The binder covers a largely helical surface of a bacterial DUF4253 domain-containing protein, where methionines and other nonpolar side chains lie among acidic and polar ones. The binder is a 69-residue miniprotein that meets this surface with its second and third helices. All structures and binding effects described here are computed, and none has been measured.

Target sequence: MINLEVIKHYQTNGINCDVTTKDVINKLQDWDRRFGVTISDVEHDQVTVYFQTLPDNLQELAIEIYDFCPDVIDQGYGCMDDMLSMMSESSQEINEEIRALLEGVDMDNPDFGLQILANVLKIEQKVSLWWD

Starting binder sequence: MLTREELKDLVEEELEKMPDLEISDDSMELIIRLLIYFQEKDGDGKMTDKRLRRRFRFLLKFLGTPKEQ

Computed backbone of the complex, before any changes:
Amino acid sequence: MINLEVIKHYQTNGINCDVTTKDVINKLQDWDRRFGVTISDVEHDQVTVYFQTLPDNLQELAIEIYDFCPDVIDQGYGCMDDMLSMMSESSQEINEEIRALLEGVDMDNPDFGLQILANVLKIEQKVSLWWD
Amino acid sequence: MLTREELKDLVEEELEKMPDLEISDDSMELIIRLLIYFQEKDGDGKMTDKRLRRRFRFLLKFLGTPKEQ
């Protein structure tokens, strides 16, 4: 069973998104049962989650993450079209790490952020959650 | 809304907390332009210093490089 005393200590939550500390604890316990997780970088409004195993359907996990922590997409991976557009305007090349995250992603699909998150899960087996 | 100079001060303050990372001048300029854009796109002026710092840290994931020895 995962030790979540650090979450209780920080009272980690996303109250602006109606995610309480209890909701965070319950979600992490559920993910630990399903996938095996460890956590790091715990603050009042953030936590990084490492997955020991991943499900076959990473798009479904990405959607579950988005439902739990909207800022991962809304202030994160869902903004990468703007970042790439500005990089192109500035003639800046994307590096190998970014290219790997974009593999198979349709940037014209409104769900491109979730597709990128699925690649992040596949490649890094972790997600940094934060609520603001 | 923060000015360009205020955004630069905010970004440099955040970068000092991460001494193992560096960022090129071109990438810093790109980040500042993106933060200005995100402030304008937000529409209602609710982009707080905290949200700007979070967006900077997200962008730095892709545009920063570790200091190598």
């Amino acid at each position: 069973m995962i030790n979540l005393e650090v979450i209780k200590h920080y009272q980690t939550n996303g109250i602006n998104c109606d995610v309480t500390t209890k909701d965070v604890i319950n979600k992490l316990q559920d993910w630990d049962r399903r996938f095996g997780v460890t956590i790091s970088d715990v603050e009042h409004d953030q936590v990084t989650v490492y997955f020991q195993t991943l499900p076959d359907n990473l798009q479904e996990l990405a959607i579950e993450i988005y439902d739990f922590c909207p800022d991962v997409i809304d202030q994160g991976y869902g903004c990468m079209d703007d970042m790439l557009s500005m990089m192109s305007e500035s003639s800046q090349e994307i590096n190998e790490e970014i290219r790997a995250l974009l593999e198979g992603v349709d940037m014209d699909n409104p769900d491109f952020g979730l597709q990128i998150l699925a690649n992040v899960l596949k490649i890094e087996q972790k997600v940094s959650l934060w609520w603001d | 809304m923060l000015t360009r100079e205020e955004l630069k001060d905010l970004v440099e303050e955040e970068l000092e907390k991460m001494p193992d990372l560096e960022i090129s001048d071109d990438s810093m300029e790109l980040i500042i332009r993106l933060l200005i854009y995100f402030q304008e796109k937000d529409g209602d002026g609710k982009m707080t210093d905290k949200r700007l710092r979070r967006r900077f840290r997200f962008l730095l994931k892709f545009l920063g490089t570790p200091k190598e020895q």

Helix 2 of the binder lies along the target's stretch from C79 to S90. Helix 3 runs from the target's D45 and W130, past Q75 and Y77, to M87 and I98. Each design makes one or two replacements in the incumbent, the best binder so far, and is compared with it.

What happens when the starting binder receives D26S and F62S?

Prediction: The design is a far poorer predicted binder, with no reliable placement on the target. In the incumbent, D26 in helix 2 makes a backbone hydrogen bond to the target's Q92, while F62 in helix 3 rests among the target's M80, M83, I98 and L101. A small, polar serine could hardly fill that nonpolar site, which makes F62S the likelier cause, though this pair alone cannot establish it.

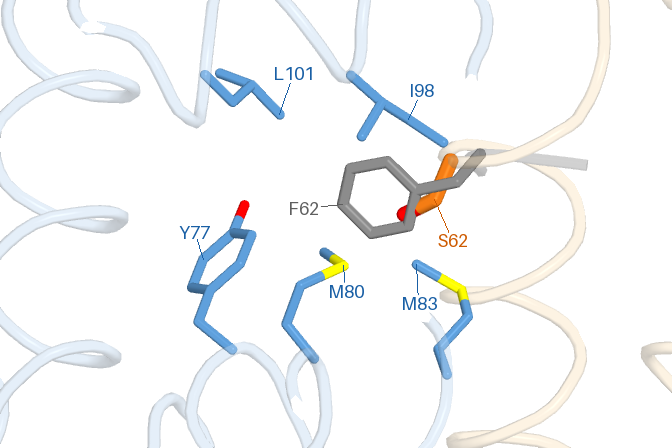
The F62S replacement, with the old side chain in gray, the new one in orange and the target's Y77, M80, M83, I98 and L101 in blue. In every panel, a dashed line is a polar contact in that particular model; a bond that most other predictions lack is treated as absent in the text.

How does the binder respond to L34A, in helix 2?

Prediction: The modelled interaction gets weaker. Leucine lies against the target's D82, M83 and M86, whereas alanine reaches only M83. The binder's K41 also loses its salt bridge to D82, and its F58 and F62 lose some methionine contact. Leucine's bulk probably helps seat both helices.

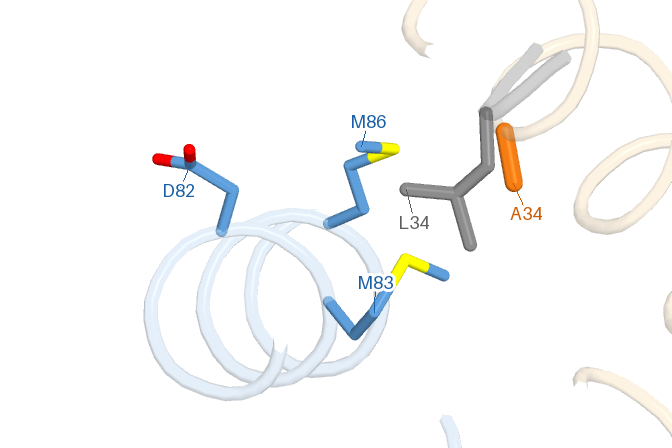
L34A beside the target's D82, M83 and M86.

What does D26S do by itself?

Prediction: The ranking is essentially unchanged, and the incumbent stays. Serine keeps the backbone hydrogen bond to the target's Q92, a bond that does not call for an aspartate side chain. This result points to F62S as the source of the first design's large loss.

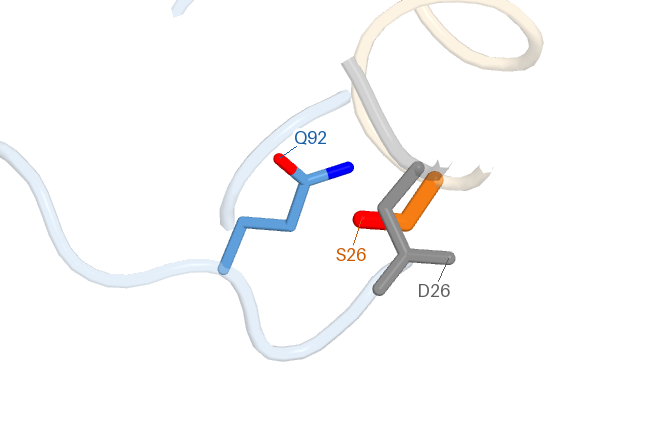
D26S next to the target's Q92.

Suppose F38Y in helix 2 is combined with R55N in helix 3. What follows?

Prediction: The calculation has no real preference, so neither is kept. Residue 38 shifts its contact from the target's C79 to D82, and asparagine only grazes the target's Q75, to which arginine was hydrogen bonded. The binder's R54 gains a salt bridge to the target's D132, while its Y37 loses a hydrogen bond to D82. These changes may offset one another, or each may matter little.

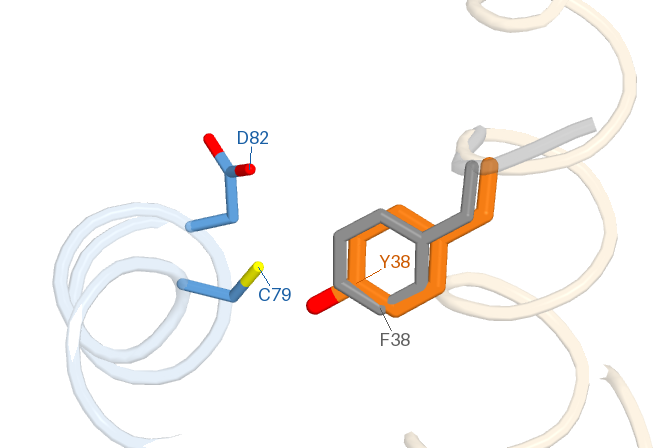
F38Y with the target's C79 and D82.

How do L30K and L34M, both in helix 2, fare together?

Prediction: The pair is strongly disfavored by the calculation, which finds no dependable binding arrangement. The two leucines had covered the target's M83, M86 and M87. Lysine would bring a charge to this greasy strip, and methionine would exchange a branched side chain for a more flexible one. The charge seems the greater liability, but the two effects are not separated.

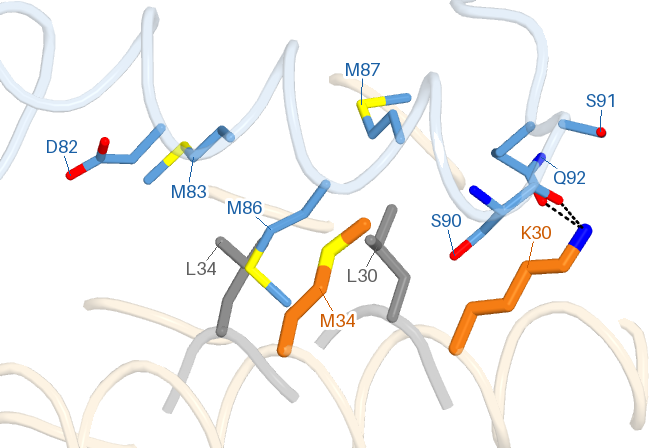
L30K and L34M near the target's D82, M83, M86, M87, S90, S91 and Q92.

And if the only replacement is L30I?

Prediction: This design is a better predicted binder and becomes the incumbent. Isoleucine keeps leucine's contacts with the target's M86 and M87 and adds S90 and Q92. Its branch, closer to the backbone, may suit this end of the target helix. The gain comes even though the binder's D26 loses its hydrogen bond to Q92, and its Y37 loses both the bond to D82 and contact with M86.

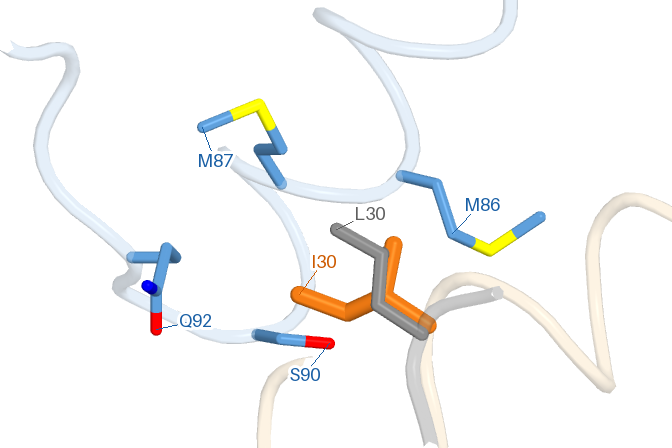
L30I against the target's M86, M87, S90 and Q92.

With I30 in place, what comes of L34I and L63Q?

Prediction: The design ranks far lower, and its position on the target is uncertain. L34 had sat against the target's D82, M83 and M86, and L63 in helix 3 against M87. Isoleucine changes the shape at the first site, while glutamine puts a polar amide beside a methionine at the second. Either or both could be responsible.

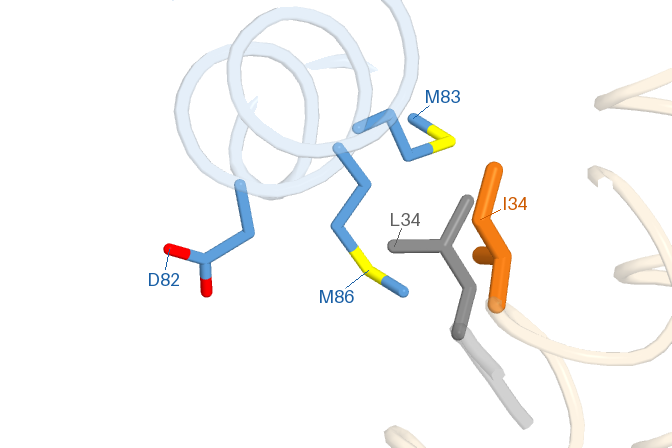
L34I alongside the target's D82, M83 and M86.

What is the effect of F58M with F62Y, one turn apart in helix 3?

Prediction: Together they are predicted to destabilize the complex severely, leaving no trustworthy model of it. F58 had covered the target's G76, Y77 and M80, and methionine lacks its flat ring. Tyrosine keeps the ring at 62 but would bring a hydroxyl into the nonpolar site around the target's I98 and L101. Both are plausible costs, and their shares are unknown.

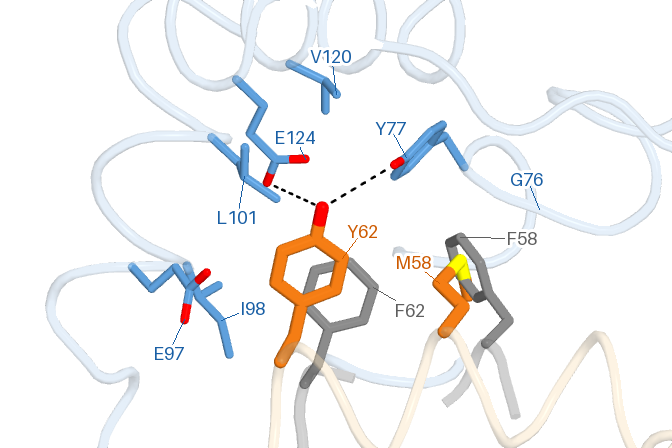
F62Y and F58M with the target's G76, Y77, E97, I98, L101, V120 and E124.

Where do L59I and F62W, also in helix 3, leave the binder?

Prediction: The modelled interaction gets much weaker. Isoleucine still touches the target's M83, and tryptophan adds Y77 and I116 to phenylalanine's contacts. Over in helix 2, however, I30 loses the target's M86 and M87, and L34 loses D82, although Y37 regains its earlier contacts. The larger ring may shift the binder out of position, but L59I could contribute too. A residue can touch more of the target in a design that ranks lower.

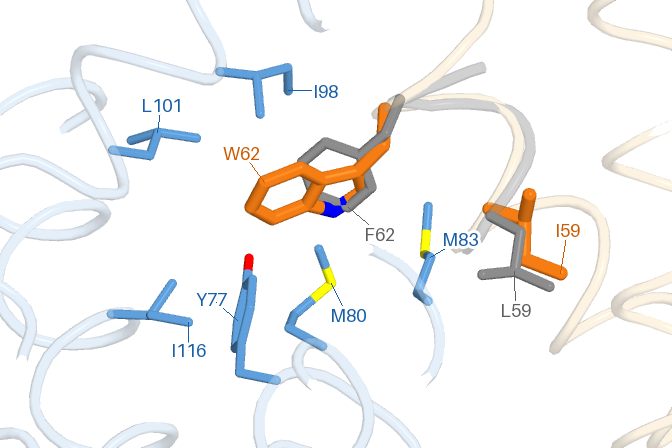
F62W and L59I among the target's Y77, M80, M83, I98, L101 and I116.

Now consider I30V with R55T. How does it compare?

Prediction: It ranks about level with the incumbent, which is retained. Valine holds on to the target's M86, M87 and Q92 but lets go of S90, and the binder's D26 recovers its backbone bond to Q92. Threonine gives up arginine's hydrogen bond and scarcely reaches the target's Q75. A smaller branched side chain seems acceptable at 30, and the bond from 55 again looks dispensable.

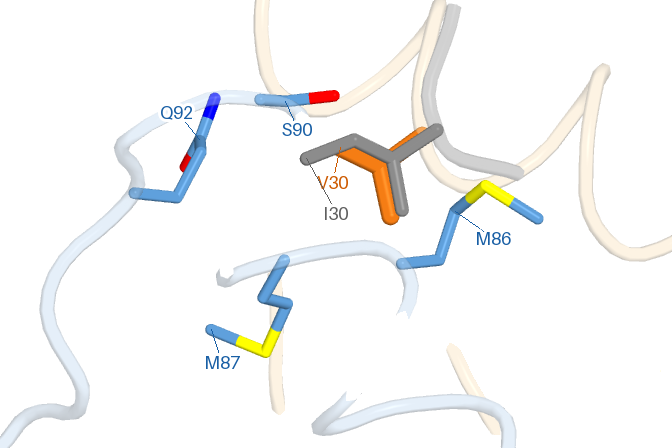
I30V by the target's M86, M87, S90 and Q92.

What does the calculation make of L59R?

Prediction: The design is a much poorer predicted binder, and no convincing complex emerges. Leucine in helix 3 had rested on the target's M83, which the binder's L34 and F62 also touch. Arginine would put a long, charged side chain into this nonpolar cluster, where the cost of shedding its surrounding water probably goes unrepaid.

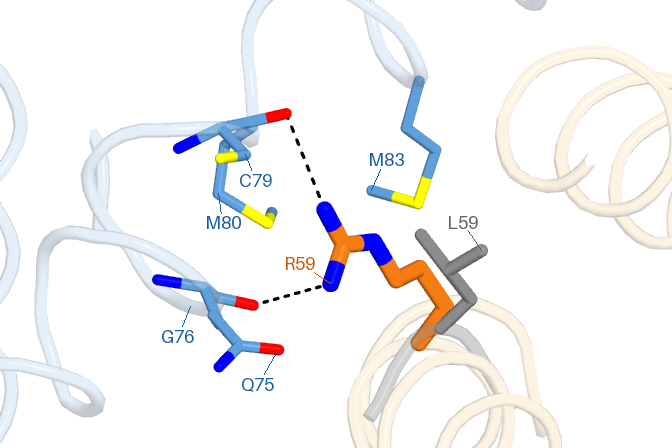
L59R near the target's Q75, G76, C79, M80 and M83.

One turn farther along, what about L63Y?

Prediction: The calculation strongly disfavors it. Leucine fitted against the target's M87, but tyrosine makes only glancing contact. The binder's I30 also loses M86 and M87, and its R33 loses a salt bridge to the target's E89. A backbone hydrogen bond regained between the binder's F62 and the target's N95 does not compensate. The bulky, polar-tipped ring probably disturbs the way both helices close around M87.

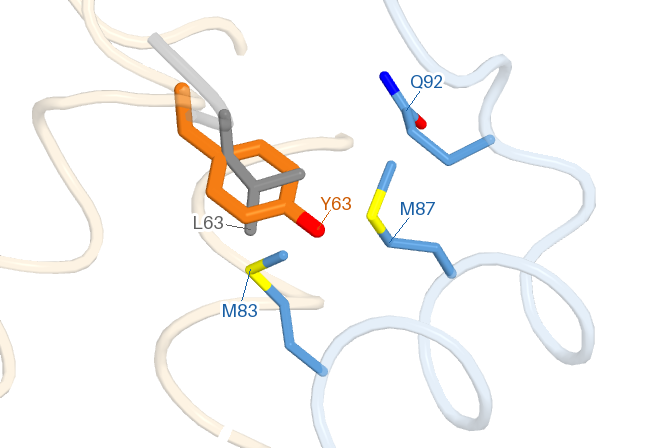
L63Y with the target's M83, M87 and Q92.

Back in helix 2, how does K41R fare?

Prediction: The modelled interaction stays about as strong, and K41 remains. Arginine forms a salt bridge to the target's D82, just as lysine does. Either positive side chain appears able to serve this acidic partner.

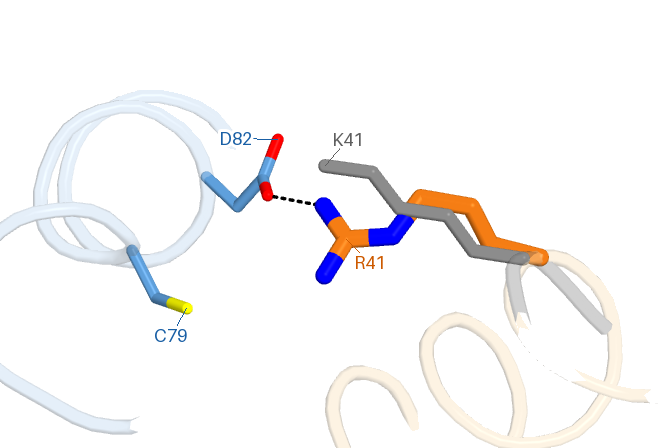
K41R beside the target's C79 and D82.

What results from pairing Y37H in helix 2 with L59F in helix 3?

Prediction: The pair is predicted to stabilize the complex, and both replacements join I30 in a new incumbent. Y37 had only been leaning on the target's D82, whereas histidine hydrogen bonds to it and also touches M86. Phenylalanine at 59 keeps the contact with the target's M83, offering a broader nonpolar face. The binder's L63 now reaches M83, its F58 trades M80 for W130, and its I30 loses M86. The hydrogen bond and the rearranged packing could each help, so neither replacement can take sole credit.

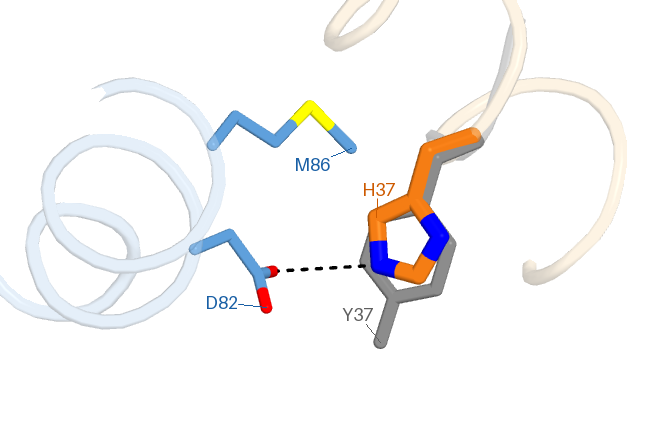
Y37H with the target's D82 and M86.

In this background, what does R55Q do?

Prediction: The calculation is indifferent, and arginine stays. Glutamine still hydrogen bonds to the target's Q75, now through that residue's backbone, while the binder's F58 swaps W130 back for M80. Together with the asparagine and threonine designs, this suggests that position 55 does not need a positive charge.

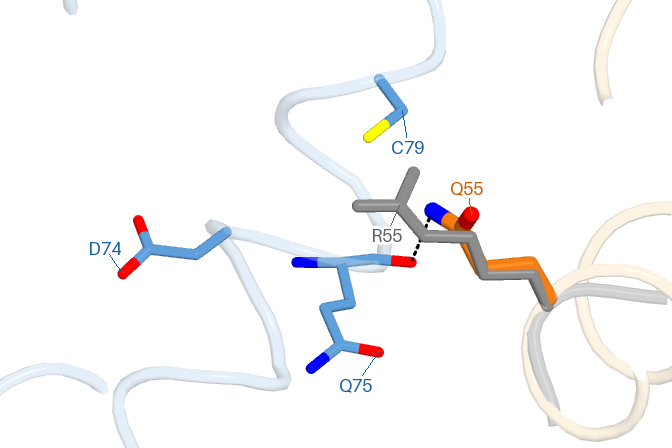
R55Q near the target's D74, Q75 and C79.

How does D26T affect the binder?

Prediction: Predicted binding hardly moves, so the replacement is not carried forward. Aspartate in the incumbent only brushes the target's Q92, and threonine is similarly marginal beside S90 and Q92. The binder's R33 loses its hydrogen bond to S90 at no evident cost. As with serine, the side chain at this edge seems to matter little.

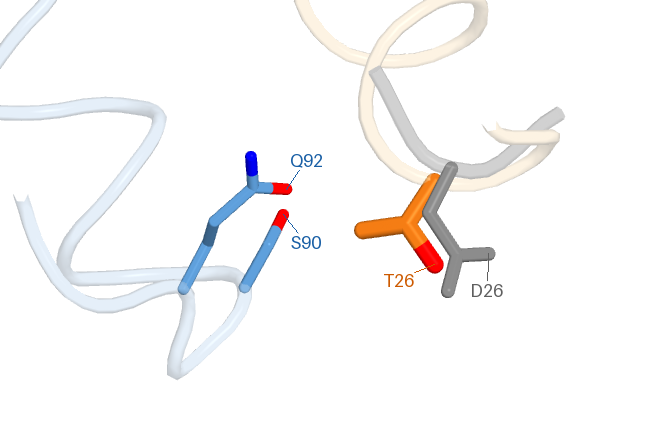
D26T next to the target's S90 and Q92.

The best design overall carries L30I, Y37H and L59F. It is a far better predicted binder than the starting sequence, and its interface is modelled with confidence.

Final binder sequence: MLTREELKDLVEEELEKMPDLEISDDSMEIIIRLLIHFQEKDGDGKMTDKRLRRRFRFFLKFLGTPKEQ

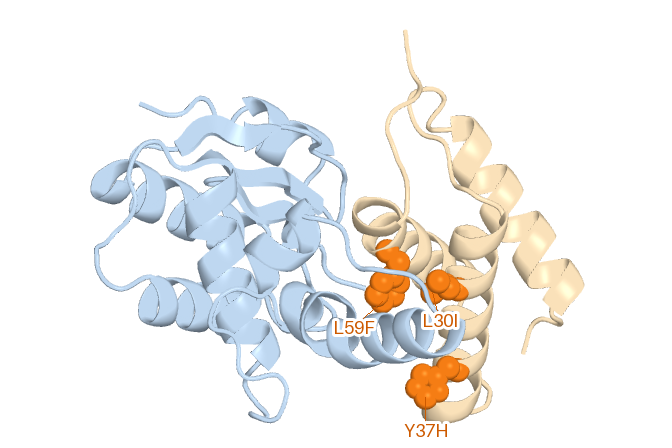
The whole final complex, with the target in pale blue, the binder in pale orange and the side chains that differ from the start as orange spheres.

For this target, the predictions favor a closely fitted nonpolar cover over the methionine-rich surface. On the binder, that means a branched aliphatic side chain at 30, such as isoleucine, and leucine at 34 and 63. It also means phenylalanine at 62, facing the target's M80, M83, I98 and L101. Phenylalanine at 59 is favored in combination with histidine at 37, and the ring at 58 is worth keeping, though it was never changed alone.

Around this core, the favored design meets the target's acids with positive side chains: R33 for E89, lysine or arginine at 41 for D82, K50 for D45, and R54 for D45 and D132. Of these positions, only 41 was varied. Binder positions 26 and 55 appear to accept several polar residues, and 38 tolerates tyrosine in the pairing tried.

The predictions argue against alanine at 34, arginine at 59, tyrosine at 63 and, by inference, serine at 62. Paired replacements also cast doubt on lysine at 30, methionine or isoleucine at 34, glutamine at 63 and larger rings at 62. The calculation favors keeping the center nonpolar and well matched in shape, with charged groups at the rim.